A histidine set in a helix, touched by both CDR1 and CDR3 of the starting nanobody, was the most distinctive residue of this site on a STAS domain-containing protein from Streptomyces. None of these binders was made or assayed; structures and outcomes alike are predictions.

Target: MSLDEAVLPRPASSADGGGEPPYDRIDGRVSGAVAVVQYEHDGAWVVVAYGSYDMDTIAPLEGALLTAARERPKVVLDASGVTFADSTFLNLLIRVHTATTLRVAAPRAQLRRLFEITGTDSVLGVRATVEDAVVS

Starting nanobody (VHH): EVQLVESGGGLVQPGRSLTLSCAASGFTLGNVLMGWYRQAPGKQRELVAAILGSYTYYADSVKGRFTISRDNAKNSIYLQMNSLRPEDTALYYCAAKDTYSPGGFAYWGQGTQVTVSS

This is the structural model for those sequences.
């Protein structure tokens, strides 16, 4: 037996709002209403965001992203499911960006607009797809 | 060689103000992510404020009291700290990276001490 039991046990795989099965790892520490899907893809740690984010809803994503930023050399946020985000979401991305390599994949129109009006679109490592974000 | 030099720390009474400065040299790109971290005794370093382009970030513990600003011509950032509290006592570090570089903050200053005490 290795020393891996000193790390908190990870829950078994569960159905989630992201739809895609994770590759190597699943972290379902949030309530059953919203699970944060995460997986490793070619050396990047992918975190899937889904739905609407503000100060009242950010906590599960915040926990997942900040943990990933401490543990992983590259974090890809799959933003393809994000329908709304405000400055709470953007502040979280800045915190991750200070700590590790961050790429933001597939933002929809509202999130792209948030980046544009704040002047962060050219500096946040935005990519059209998760695959592009992983390799670049 | 990149250097970050902090200044402006000191001993102040609660409720007073200080302005920290961080001058960067050897690193002149306009798209620089810069920020201030602090570390209190026995605690981990925490991000206090950051500036990326024109966008500013603040930790909840300092919102409304601290203001980060940047002078791109001088490659410098500032932290205006108002309404200081004893819990703001810490060694304050300036940090920087090119926004496109891999990893987090790559360059760190030596820190400037802020002590808030009656």
């Amino acid at each position: 037996m290795s020393l891996d039991e000193a790390v908190l046990p990870r829950p078994a795989s569960s159905a989630d709002g992201g739809g895609e099965p994770p590759y190597d790892r699943i972290d379902g520490r949030v309530s059953g209403a919203v699970a944060v899907v995460q997986y490793e893809h070619d050396g990047a740690w992918v975190v899937v965001a889904y739905g609407s984010y503000d100060m009242d809803t950010i906590a599960p994503l915040e926990g997942a992203l900040l943990t990933a930023a401490r543990e992983r050399p590259k974090v890809v946020l799959d933003a393809s499911g994000v329908t709304f985000a405000d400055s709470t979401f953007l502040n979280l991305l800045i915190r991750v960006h200070t700590a590790t390599t961050l790429r933001v994949a597939a933002p929809r129109a509202q999130l792209r607009r948030l980046f544009e009006i704040t002047g962060t679109d050219s500096v946040l490592g935005v990519r059209a797809t998760v695959e592009d974000a992983v390799v670049s | 060689e990149v250097q970050l030099v902090e200044s402006g720390g000191g001993l102040v009474q609660p409720g007073r103000s200080l302005t920290l400065s961080c001058a960067a040299s050897g690193f002149t790109l306009g798209n620089v992510l810069m920020g201030w971290y602090r570390q209190a005794p026995g605690k981990q370093r925490e991000l206090v404020a950051a500036i990326l382009g024109s966008y500013t970030y603040y930790a909840d513990s300092v919102k409304g009291r601290f203001t980060i600003s940047r002078d791109n011509a001088k490659n410098s950032i500032y932290l205006q700290m108002n309404s200081l509290r004893p819990e703001d006592t810490a060694l304050y570090y300036c940090a920087a990276k090119d926004t496109y570089s891999p990893g987090g903050f790559a360059y760190w200053g030596q820190g400037t001490q802020v002590t808030v005490s009656s």

Numbering runs sequentially along each chain rather than by an antibody scheme. That histidine, target His97, lay among the helical residues Leu90, Asn91, Ile94, Arg95 and Thr98. The binder's CDR2 covered the area around Ile94, while CDR3 reached the target's loop residues Thr101, Ser122 and Val123. Each round edited the binder's parent sequence, meaning the best design so far, and was compared with it.

## Round 1: positions 100 and 101

With p.Tyr100Phe + p.Ser101Ala in CDR3, the design came out ahead in the prediction, and both edits were carried forward. Binder Tyr100 had hydrogen-bonded to the backbone of target Ser122, whereas Phe100, lacking the hydroxyl, only grazed target Arg103. Position 101 made no steady contact either way. The contacts did not explain the gain, and neither edit could be credited alone.

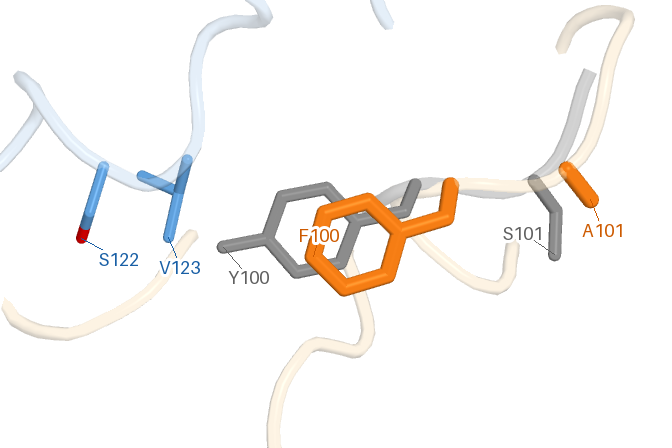
The edits p.Tyr100Phe + p.Ser101Ala near target Ser122 and Val123, with old side chains gray, new ones orange and target residues blue. Throughout, dashed lines are the polar contacts of just the one model drawn; only those that persist from model to model count as bonds in the text.

## Round 2: positions 50 and 55

The CDR2 pair p.Ala50Gly + p.Tyr55Phe made the nanobody far less likely to bind, by the model. Binder Ala50 had only brushed target Ile94, but Tyr55 had rested against Leu90, Ile94, Thr118 and Thr120 and hydrogen-bonded to Asn91. The variant could not be placed reliably. The missing hydroxyl, a backbone loosened by glycine, or both may have been responsible.

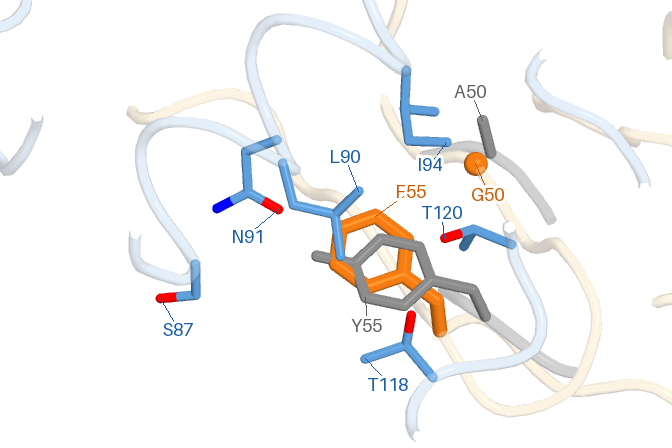
The edits p.Ala50Gly + p.Tyr55Phe, with target residues including Leu90, Asn91 and Ile94.

## Round 3: positions 52 and 103

Combining p.Leu52Phe + p.Gly103Tyr put the design far behind in the prediction. In CDR2, Leu52 had nestled against the target's hydrophobic Ile94, Val123 and Leu124, and in CDR3 the Gly103 backbone had hydrogen-bonded to target Thr101. No dependable pose emerged. Both edits added bulk, so crowding at either spot was plausible.

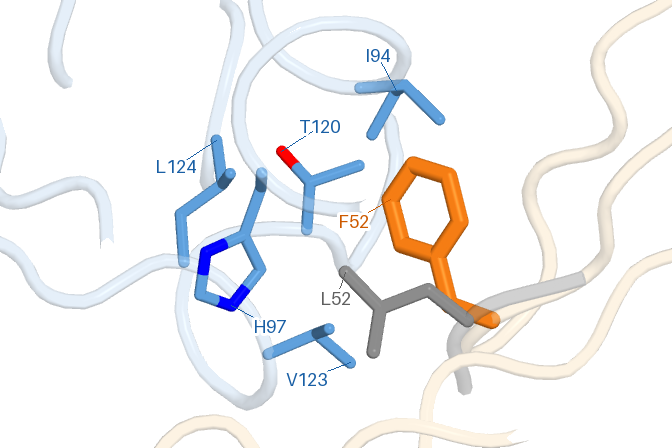
The p.Leu52Phe edit among target Ile94, His97, Thr120, Val123 and Leu124.

## Round 4: position 57

By the model, p.Tyr57His in CDR2 was far less likely to bind. The tyrosine had lain across target Asn91, Ile94 and Arg95, and the variant's placement was uncertain. A smaller, more polar ring probably covered this stretch of helix less well.

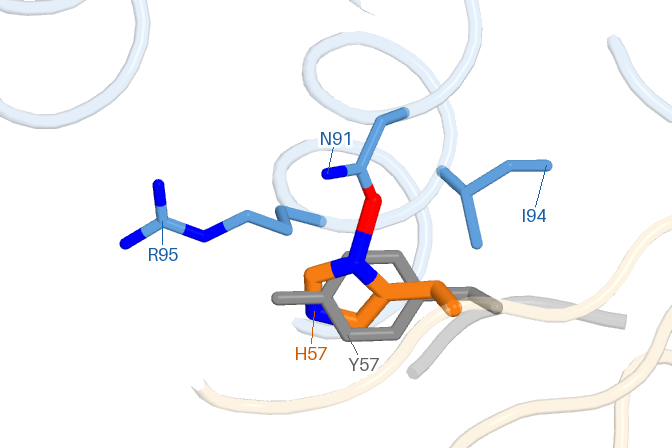
The p.Tyr57His edit beside target Asn91, Ile94 and Arg95.

## Round 5: position 33

The CDR1 edit p.Leu33Tyr came out about level in the prediction and was not kept. Leucine had touched target His97 and Thr98; tyrosine touched His97 and Val123 in a shifted pose. Binder Leu52 left target Ile94, and binder Lys97 lost its hydrogen bonding to His97. The new packing may have offset those losses.

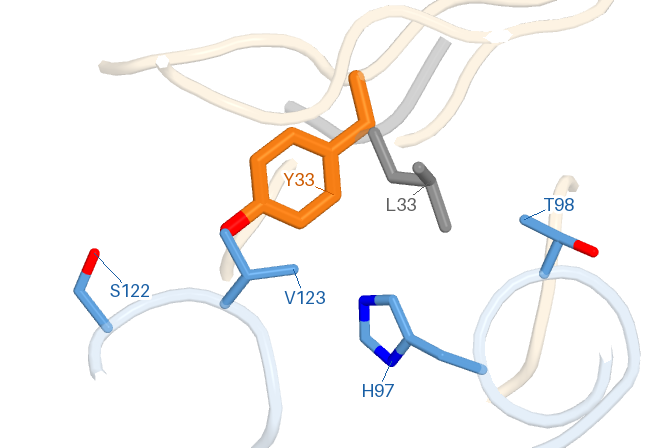
The p.Leu33Tyr edit with target His97, Thr98, Ser122 and Val123.

## Round 6: position 55

After p.Tyr55Leu, the design fell far behind in the prediction. Leucine still met target Leu90, Ile94 and Thr120, but lost the Thr118 contact and could not hydrogen-bond to Asn91. Elsewhere, binder Ser54 gained a hydrogen bond to the Thr118 backbone, while those from binder Lys97 to target His97 and binder Phe105 to target Thr98 disappeared. Hydrophobicity alone seemed insufficient at position 55.

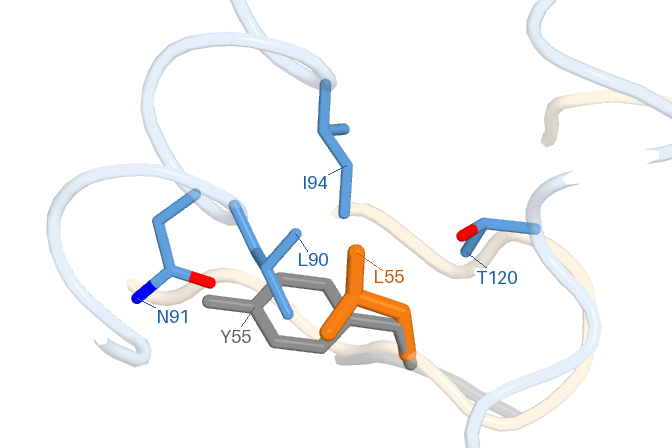
The p.Tyr55Leu edit near target Leu90, Asn91, Ile94 and Thr120, with the old binder overlaid on the new pose.

## Round 7: position 103

In CDR3, p.Gly103Gln left the nanobody much less likely to bind, by the model. The backbone hydrogen bond to target Thr101 survived, and binder Ser54 and Thr99 gained others. However, binder Phe105 came away from target Thr98, and Lys97 lost a hydrogen bond to target His97. Accommodating a side chain here apparently disturbed the rest of the loop.

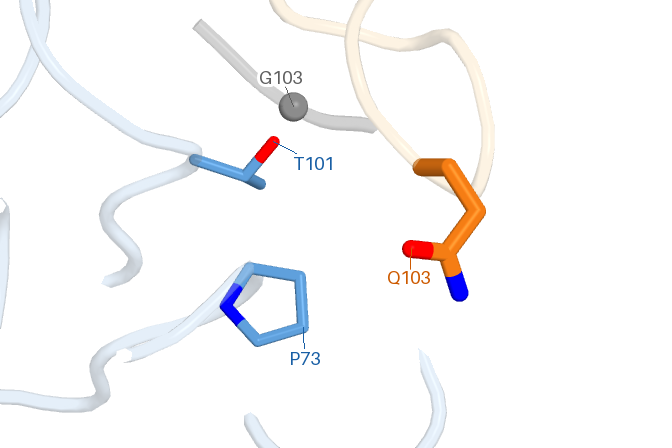
The p.Gly103Gln edit near target Pro73 and Thr101, with the old binder overlaid on the new pose.

## Round 8: position 104

One residue along, p.Gly104Asn came out far behind in the prediction. Glycine had skimmed target His97 through Thr100, whereas asparagine pressed against Thr100 and Thr101 and hydrogen-bonded to the latter. Binder Thr99 also gained hydrogen bonds, but Lys97 and Phe105 suffered the same losses as in round 7. The added contacts seemed to be worth less than those displaced.

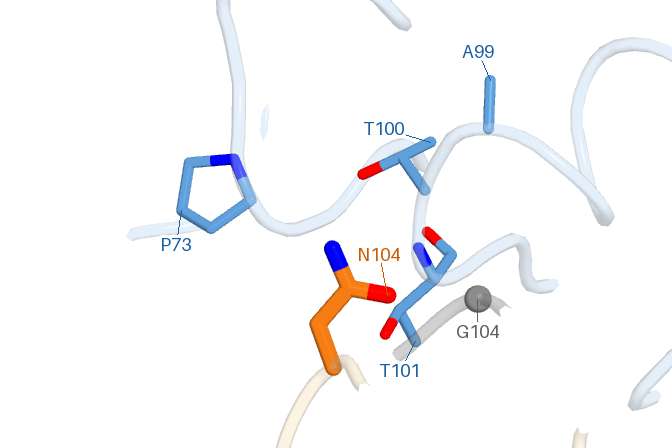
The p.Gly104Asn edit near target Pro73, Ala99, Thr100 and Thr101, with the old binder overlaid on the new pose.

## Round 9: position 103

Taken alone, p.Gly103Tyr was far less likely to bind, by the model. Glycine's backbone had bonded to target Thr101, but the variant gave no trustworthy pose to compare. This edit thus produced a large setback even without its round 3 partner. Together with the glutamine result, it suggested a need for glycine's small size or backbone freedom.

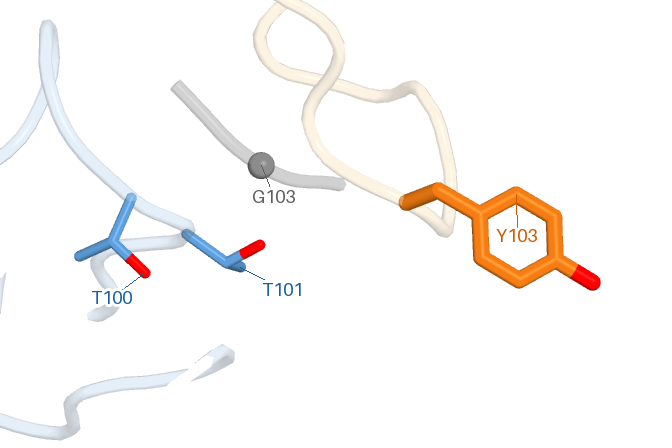
The p.Gly103Tyr edit near target Thr100 and Thr101, with the variant overlaid on the earlier design's pose.

## Round 10: position 102

The prediction placed p.Pro102Leu behind the parent sequence. This CDR3 proline had only glanced off target Thr101, and leucine made similarly faint contact with Thr101 and Arg103. Those contacts explained little; proline's rigid ring may have helped shape the loop.

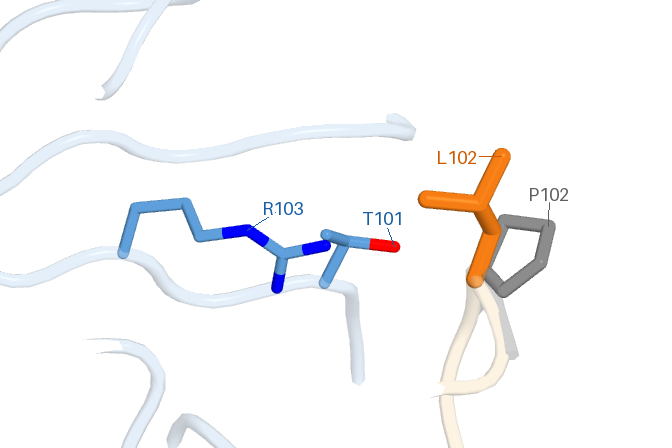
The p.Pro102Leu edit beside target Thr101 and Arg103.

## Round 11: position 57

With p.Tyr57Asn, binding became far less likely, by the model. Tyrosine had covered target Asn91, Ile94 and Arg95, and the variant could not be positioned with confidence. As with histidine, a smaller polar side chain seemed a poor substitute for that broad aromatic face.

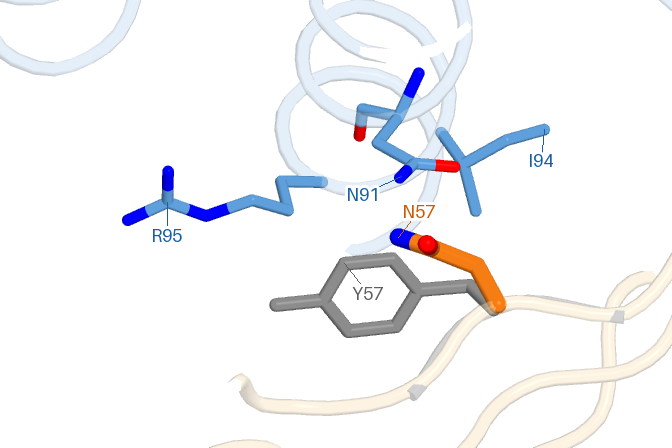
The p.Tyr57Asn edit near target Asn91, Ile94 and Arg95, with the variant overlaid on the earlier design's pose.

## Round 12: position 55

The p.Tyr55His variant landed far behind in the prediction. Histidine retained the hydrogen bond to target Asn91 and the packing with Leu90 and Ile94, but no longer reached Thr118 or Thr120. Binder Ser54 and Leu52 picked up contacts with those threonines without rescuing the design. Tyrosine's length therefore appeared to matter alongside its polarity.

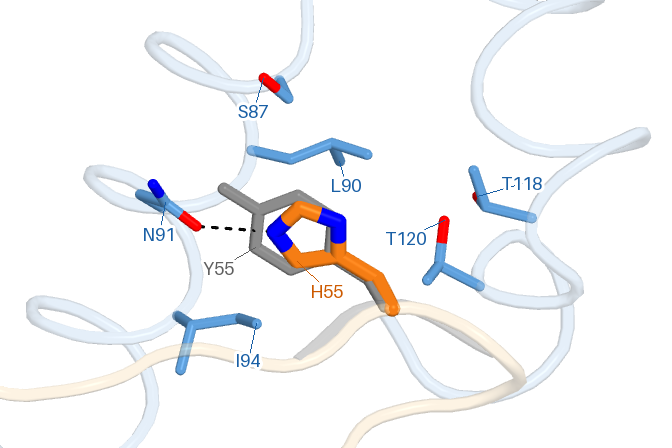
The p.Tyr55His edit near target Leu90, Asn91, Ile94, Thr118 and Thr120, with the old binder overlaid on the new pose.

## Round 13: position 105

In CDR3, p.Phe105Met made the nanobody far more likely to bind, by the model, and joined the parent sequence. Both residues lay against target Thr98 and shared a backbone-to-backbone hydrogen bond with it, so the contacts did not account for the gain. Flexible methionine perhaps fitted around the threonine better than a rigid ring.

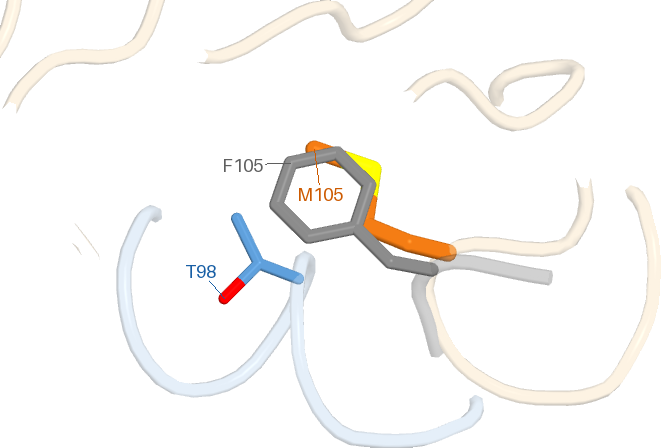
The p.Phe105Met edit beside target Thr98.

## Round 14: position 56

The CDR2 edit p.Thr56Pro came out ahead in the prediction and was kept. Threonine had lightly touched target Asn91, while proline made no lasting contact. Binder Leu52, however, gained packing against target His97 and Thr120. Proline restricts the backbone and, sitting between Tyr55 and Tyr57, may have steadied the loop in a useful shape.

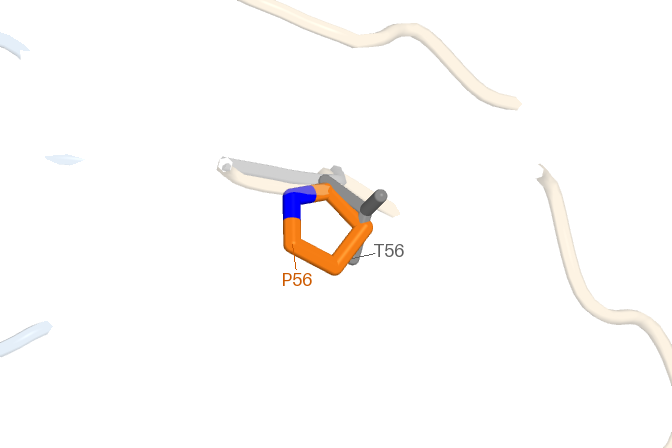
The p.Thr56Pro edit, with no target residue near enough to draw.

## Round 15: position 100

By the model, p.Phe100Gly was about as likely to bind as the parent sequence, which stayed unchanged. By this stage, binder Phe100 lay against target Val123 and hydrogen-bonded through its backbone to Arg103. Glycine merely grazed Arg103, and binder Thr99 lost its backbone bond to target His97. The tolerance of these losses suggested that the ring was dispensable.

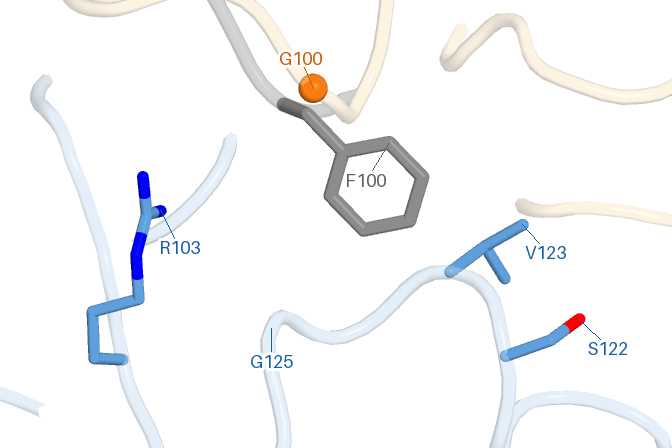
The p.Phe100Gly edit with target Arg103, Ser122, Val123 and Gly125.

## Round 16: positions 57 and 100

Together, p.Tyr57Asn + p.Phe100Tyr came out far behind in the prediction. Binder Asn57 hydrogen-bonded to target Asn91 and touched both it and Ile94, but lost Arg95. Binder Tyr100 exchanged the contacts with target Arg103 and Val123 for a hydrogen bond to the Ser122 backbone. Round 11 made position 57 the likelier cause, suggesting that polar bonds could not replace the ring's coverage.

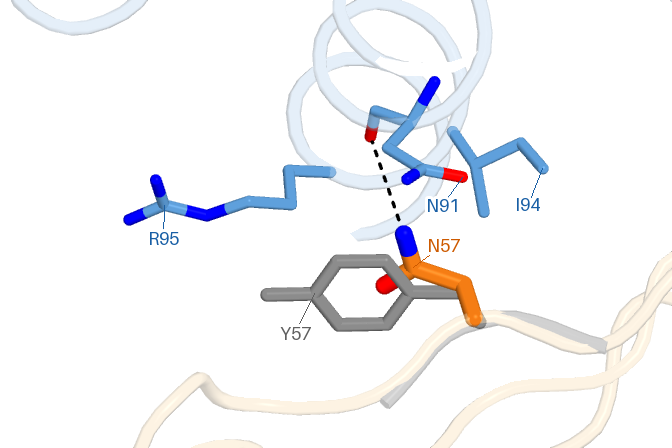
The p.Tyr57Asn edit beside target Asn91, Ile94 and Arg95.

## Round 17: positions 55 and 99

A design carrying p.Tyr55Gln + p.Thr99Trp was far less likely to bind, by the model. Like histidine, Gln55 kept target Leu90, Asn91 and Ile94 but lost Thr118 and Thr120. In CDR3, Trp99 spread over target Arg103, Val123, Gly125 and Arg127, giving up threonine's backbone bond to His97, and neighboring contacts were reshuffled. The result fitted the earlier pattern at position 55, though the two effects could not be separated.

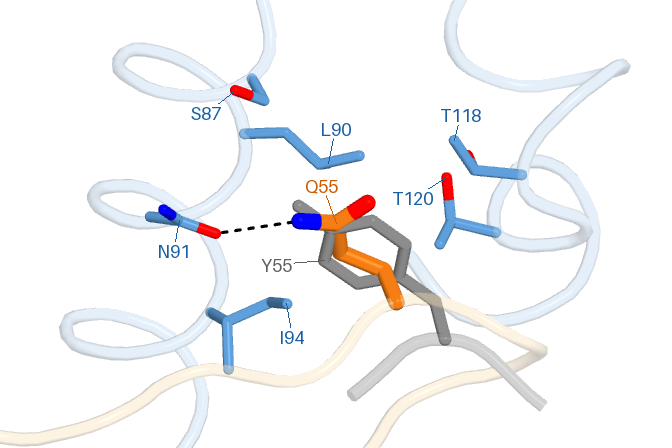
The p.Tyr55Gln edit with target Ser87, Leu90, Asn91, Ile94, Thr118 and Thr120.

## What the predictions favored

The best design carried p.Thr56Pro + p.Tyr100Phe + p.Ser101Ala + p.Phe105Met. It came out far ahead of the starting nanobody in the prediction, with a confidently modelled interface.

Final nanobody: EVQLVESGGGLVQPGRSLTLSCAASGFTLGNVLMGWYRQAPGKQRELVAAILGSYPYYADSVKGRFTISRDNAKNSIYLQMNSLRPEDTALYYCAAKDTFAPGGMAYWGQGTQVTVSS

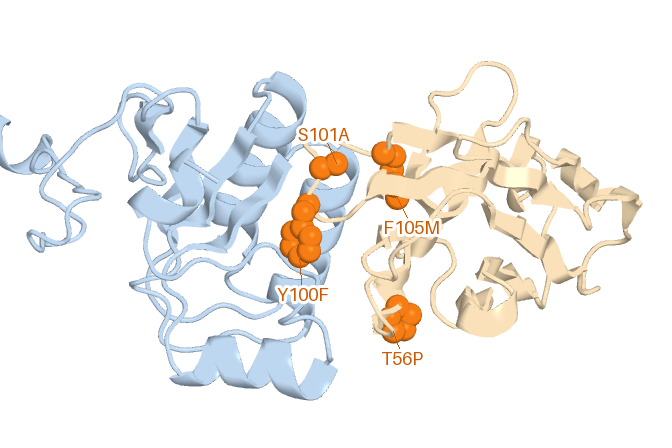
The whole final complex, with the target pale blue, the binder pale orange and side chains that differ from the start as orange spheres.

The predictions favored two CDR2 tyrosines around target Ile94. Binder Tyr55 combined a hydrogen bond to Asn91 with reach to Thr118 and Thr120, while Tyr57 covered the helix out to Arg95. Binder Leu52 supplied hydrophobic packing alongside them, although it was never edited alone. Proline was preferred over threonine at 56 and over leucine at 102, possibly for loop shape.

In CDR3, the model favored methionine at 105 against target Thr98 and glycines at 103 and 104, with binder Lys97 and Thr99 hydrogen-bonding to target His97. Binder positions 33 and 100 were more forgiving. The edits to avoid, by these predictions, were smaller replacements for either CDR2 tyrosine and larger residues at those two glycines, even where they offered new hydrogen bonds.